The site on this target, an HTH marR-type domain-containing protein, posed a mixed chemical problem. Tryptophans lay beside basic and acidic side chains, and small polar residues lined the neighboring loops and helices. A binder had to cover nonpolar surface while finding partners for the polar groups it shielded from water. The starting design was a 94-residue minibinder that met the site with two helices.

Target sequence: MGAEEVTSAGSLDLMRWIVWAQRKVGEDGMRKRELSHEQGFVLGYLVRNPGAIQRDIAEVTRTSPASVSSLLRGLERRGLVERRTEPGNERSKRVHATPAARQLIAGLESEVKAVEETILAPLDESERKALHTLLTKITAELPRPSRS

Starting binder sequence: SDELERFAREFMEDLFEDFLDELRMMLRDFLEEVRERLREMGGSASPEEAIEVVLESFRQFLEQFLRRLRRFLEDFFEILEMESESARRRRRRR

All structures and binding outcomes described here came from computation, not from experiment. Each mutant was made from, and compared with, the best design up to that point, termed the incumbent. All substitutions were in the binder.

## Mutant 1: F7M, Q60N

F7M with Q60N was predicted to be neutral, and the starting design remained the incumbent. In helix 1, F7 had lain against target W17 and W20, whereas methionine reached only W17. In helix 2, the shorter N60 stayed against target A66 and S70 and touched S67, but no longer hydrogen-bonded to it. New contacts elsewhere, including binder F11 with target W17, may have compensated.

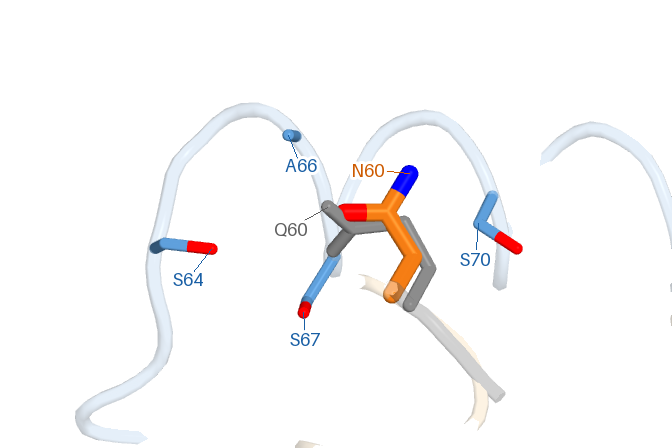
Q60N is shown with the old side chain in gray, the new one in orange, and target S64, A66, S67 and S70 in blue. Only one of the repeated predictions is pictured each time, with dashes for its possible hydrogen bonds; the text counts only contacts that most of the models share.

## Mutant 2: E33S, R89K

The pair E33S and R89K was computed to be unfavorable and was discarded. Serine at position 33 of helix 1 lost the glutamate's hydrogen bond and packing with target S70 and only grazed target R77. Near the end of helix 2, K89 preserved the salt bridge to target D13 but gave up contact with target A9. Either loss could have been responsible.

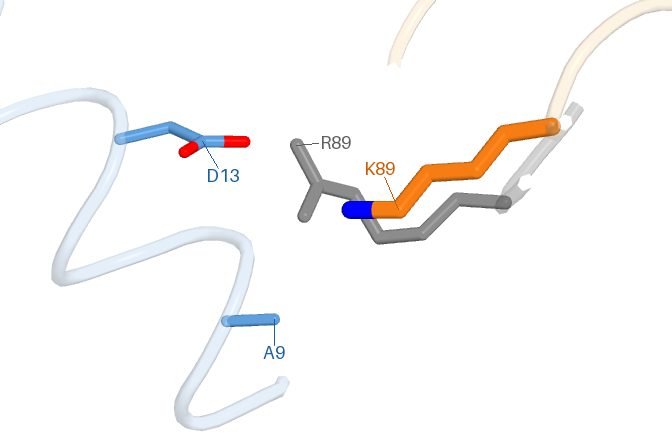
R89K beside target A9 and D13, with the old binder superimposed on the new pose.

## Mutant 3: F11E, D18S, R67K, L80Y

Together, F11E, D18S, R67K and L80Y were predicted to be beneficial, and this mutant became the incumbent. In helix 1, D18 had paired with target R31 but sat near target E27 and D28, so serine plausibly relieved repulsion while binder D14 took up a bridge to R31. E11 still touched target W20, though not K24. In helix 2, K67 kept the salt bridge to target E38 and added a hydrogen bond to the backbone of target T61. Position 80 made no persistent contact before or after. No substitution could be credited individually.

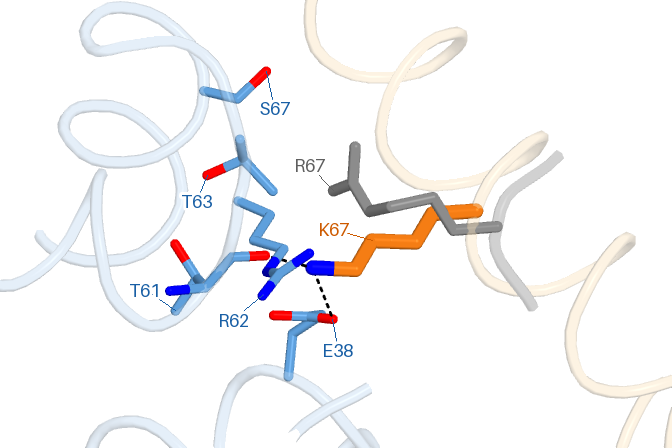
R67K among target E38, T61, R62, T63 and S67.

## Mutant 4: R37M, R71Y

R37M and R71Y were predicted to be tolerated, leaving the incumbent unchanged. R37 had only brushed target R73, and methionine found no partner. In helix 2, R71 had formed a salt bridge with target E27 and a hydrogen bond with target H37, whereas tyrosine scarcely reached target E38. Neither arginine appeared essential, although new bridges from binder E33 to target R73 and R77 may have masked a cost.

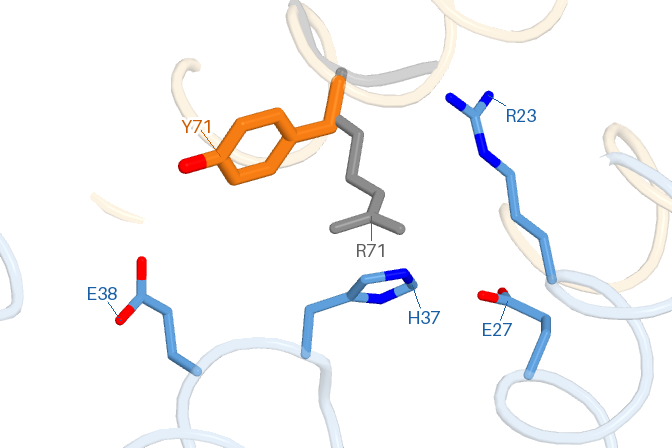
R71Y near target R23, E27, H37 and E38.

## Mutant 5: E22M, D75K

Combining E22M with D75K was predicted to be severely damaging, and the mutant was dropped. E22, midway along helix 1, had hydrogen-bonded to target H37, and D75 in helix 2 had paired with target R23. The mutant could not be placed reliably on the target, so its contacts were unknown. Methionine presumably forfeited the hydrogen bond, and lysine would have set a positive charge beside the arginine.

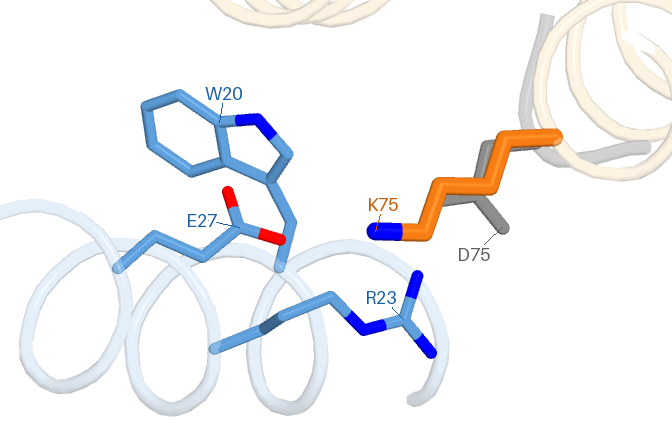
D75K with target W20, R23 and E27.

## Mutant 6: F7L, E22D

F7L with E22D was computed to be favorable, and both were carried forward. Like the glutamate, D22 lay against target S36 and hydrogen-bonded to the side chain of target H37, but it also packed against that histidine and bonded to its backbone. The shorter acid seemed to fit well where the target's loop entered a helix. L7 kept target W17 and released W20, which binder A8 now touched, while binder E11 gained a salt bridge to target R23. Either substitution, or both, could have supplied the gain.

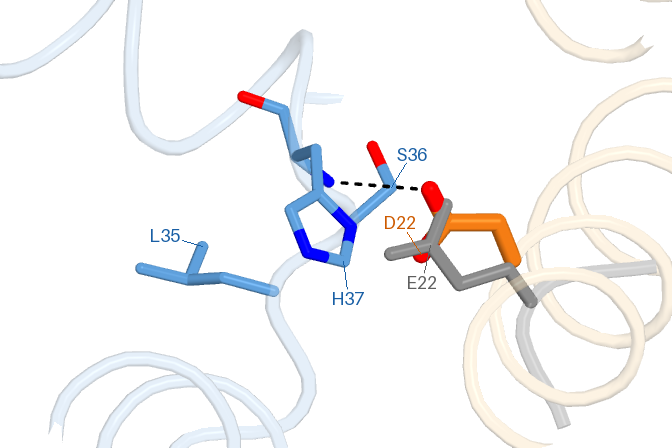
E22D beside target L35, S36 and H37.

## Mutant 7: M25I, E33D

The helix 1 substitutions M25I and E33D were predicted to be advantageous and gave the next incumbent. Isoleucine covered the same target loop residues as methionine, E34, L35 and S36, perhaps with less flexibility to lose on binding. D33 exchanged a hydrogen bond to target S70 for salt bridges to target R73 and R77, and binder R28 gained a bridge to target E34. Better charge pairing was a plausible cause, although the substitutions were not tested separately.

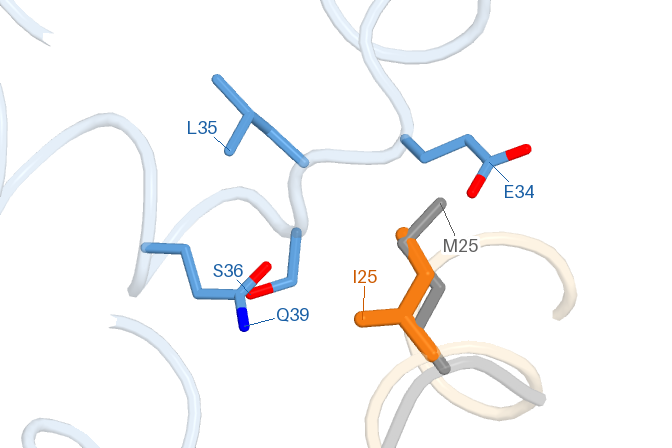
M25I with target E34, L35, S36 and Q39.

## Mutant 8: E78D, M82Y

E78D and M82Y, both in helix 2, were predicted to be neutral and were not retained. Neither acid at position 78 engaged the target steadily. Y82 preserved the methionine's packing against target R16 and W20 and added contact with target D13, including a hydrogen bond. That bond may have done little more than replace bonds to water.

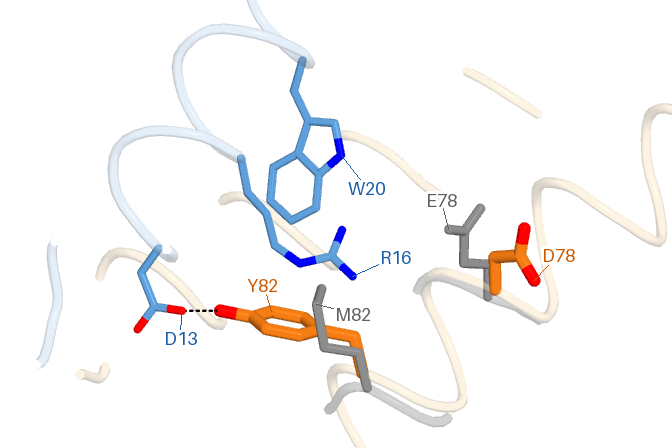
M82Y and E78D with target D13, R16 and W20.

## Mutant 9: L7M, E36Q

The mutant carrying L7M and E36Q was computed to be neither favorable nor unfavorable, so the incumbent stood. Methionine rested on target W17 as leucine had. Late in helix 1, Q36 replaced a salt bridge to target R77 with a hydrogen bond and packing, suggesting that an uncharged polar partner sufficed there.

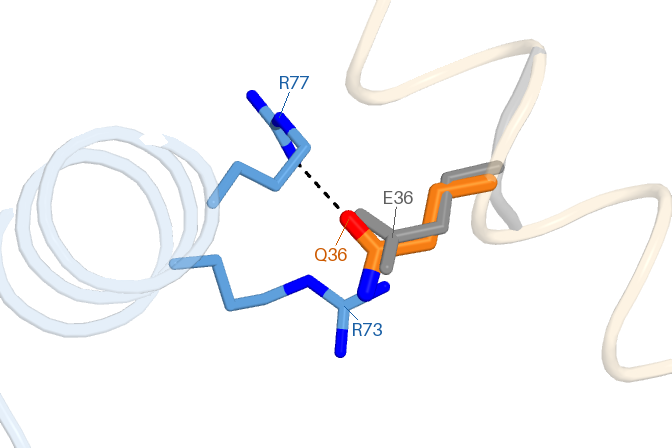
E36Q near target R73 and R77.

## Mutant 10: E11Y, L15V, D21E, R37W

E11Y, L15V, D21E and R37W, all in helix 1, were jointly predicted to be deleterious, and none was kept. Y11 lay against target W20 and R23 but could not reproduce the salt bridge to R23, and the smaller V15 lost the leucine's contact with that arginine. E21 touched target R31 without the bridge that aspartate had made. W37 removed a positive charge near target R73 but made no lasting contact. The lost interactions may have outweighed gains elsewhere, which included a bridge from binder E78 to target R23.

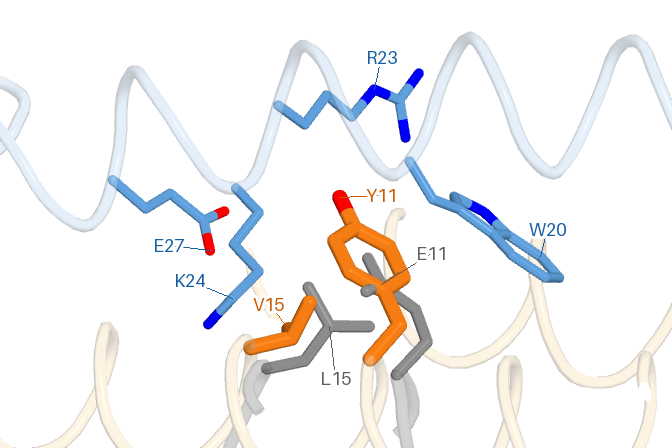
E11Y and L15V with target W20, R23, K24 and E27.

## Mutant 11: A8D, L15P, E32W, E36S

Introducing A8D, L15P, E32W and E36S was computed to be strongly unfavorable, and the set was rejected. In the incumbent, A8 had touched target W20, L15 target R23, and E32 target R77, with which E36 formed a salt bridge. No dependable binding geometry emerged for the mutant. Proline probably disturbed helix 1, and aspartate would have put a charge against the tryptophan, but the individual effects were unresolved.

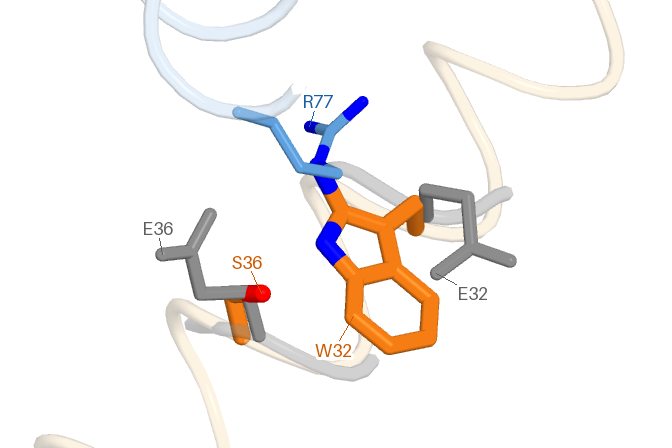
E32W and E36S with target R77.

## Mutant 12: D22L, I79E

D22L with I79E was predicted to be highly deleterious, and the incumbent was retained. The modelled complex was too uncertain for contacts to be assigned. On chemical grounds, leucine could not supply the hydrogen bonds that D22 had made to target H37, while E79 placed a charge where an isoleucine of helix 2 had covered target W20.

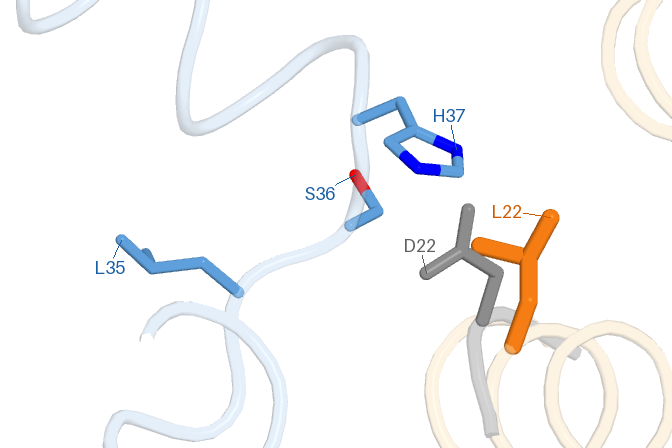
D22L with target L35, S36 and H37.

## Mutant 13: L7M, D29E, Q64F, R71Q

L7M, D29E, Q64F and R71Q were predicted to be tolerated as a group but were not adopted. M7 reached target W20 as well as W17. E29 traded a hydrogen bond to target Q39 for a salt bridge to target R77, keeping its backbone bond to that arginine. In helix 2, F64 lost the glutamine's bond to the backbone of target S67 and instead lay against target E38, T63, S67 and L71. Q71 shed a marginal contact with target H37. Gains and losses apparently balanced.

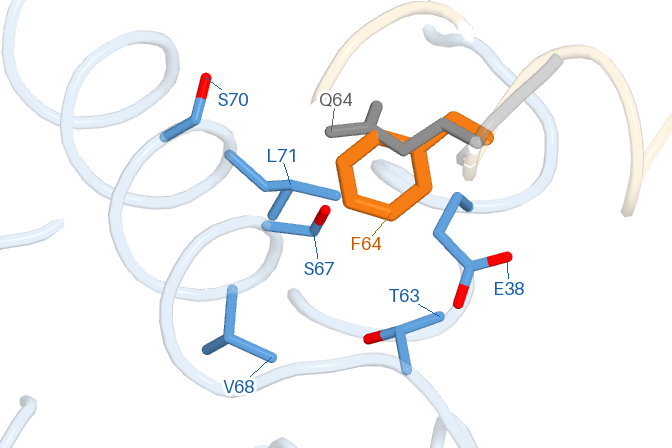
Q64F among target E38, T63, S67, V68, S70 and L71.

## Mutant 14: E11Q, D22L

Pairing E11Q with D22L was predicted to be severely damaging, and neither was carried forward. L22 still touched target S36 but lost all packing and hydrogen bonding with target H37. Q11 lay against target W17 and W20 without the salt bridge to R23. Every mutant with a nonpolar residue at position 22 had fared very poorly, which implicated that position, although each had also carried another substitution.

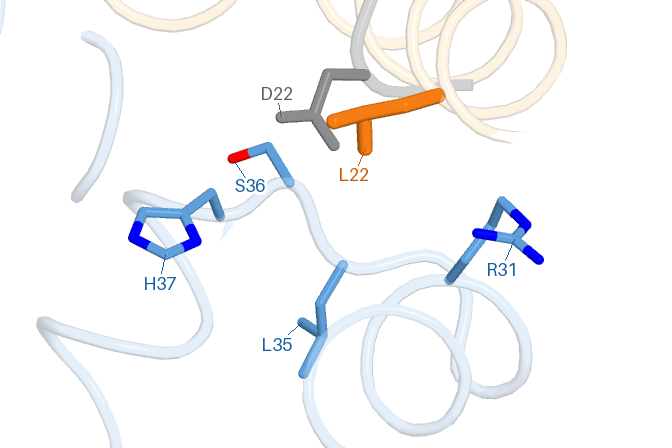
D22L near target R31, L35, S36 and H37.

## Mutant 15: L4F, D14M

L4F and D14M, early in helix 1, were predicted to be neutral and did not displace the incumbent. F4 touched target D13 as leucine had. M14 exchanged a salt bridge to target K24 for packing across target W20, R23, K24 and E27. Meanwhile, binder E11 lost its bridge to target R23, and binder A8 and L15 lost packing, possibly offsetting the new contacts.

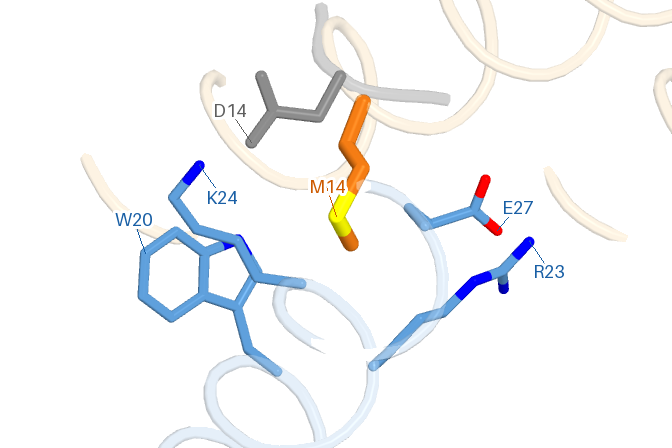
D14M beside target W20, R23, K24 and E27.

## Mutant 16: L7F, I25W

L7F with I25W was computed to be strongly unfavorable and was discarded. F7 spread from target W17 onto R16 and W20. W25 kept target E34 and L35 but contacted R31 in place of S36. Binder A8, E11 and L15 again lost interactions, as they had in the neutral mutant 15, so those losses alone did not explain the result. Because earlier incumbents had accommodated F7, the bulk of tryptophan against the loop was the likelier cause.

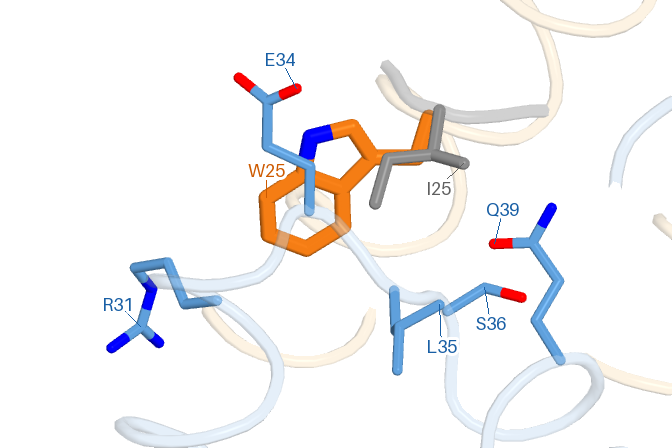
I25W with target R31, E34, L35, S36 and Q39.

## Final design and site preferences

The best design was mutant 7, which carried F7L, F11E, D18S, E22D, M25I, E33D, R67K and L80Y. Relative to the starting design, this set was predicted to be strongly beneficial, and the interface was modelled with confidence.

Final binder sequence: SDELERLAREEMEDLFESFLDDLRIMLRDFLEDVRERLREMGGSASPEEAIEVVLESFRQFLEQFLKRLRRFLEDFFEIYEMESESARRRRRRR

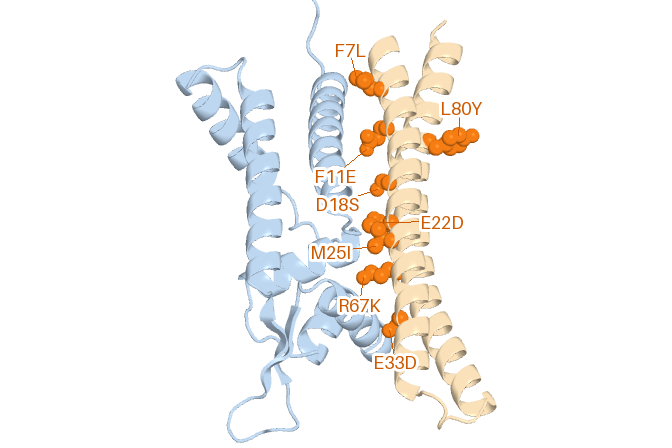
The whole final complex, with the target in pale blue, the binder in pale orange, and side chains that differ from the start as orange spheres.

The predictions favored a binder whose first helix carried most of the interface. At its center, they preferred a short acid at position 22, hydrogen-bonded to target H37, and a medium-sized nonpolar residue at 25 against the target's E34–S36 loop. Binder acids at 11, 21 and 33 met target R23, R31 and the R73/R77 pair, respectively, while a small neutral residue at 18 suited nearby target E27. Nonpolar side chains at binder positions 7, 8, 79 and 82 covered target W17 and W20. From helix 2, polar residues at 60, 63 and 64 bonded to the target's serine-rich S64–S70 stretch, and a basic residue at 67 paired with target E38.

The predictions disfavored mutants with a nonpolar residue at binder position 22, tryptophan at 25, proline within helix 1, lysine at 75, or an acid at 8 or 79, although each was seen only alongside other substitutions. Extra packing from 14, 64 or 82 brought no computed advantage. Overall, they favored well-placed acids and moderately sized nonpolar side chains over added bulk.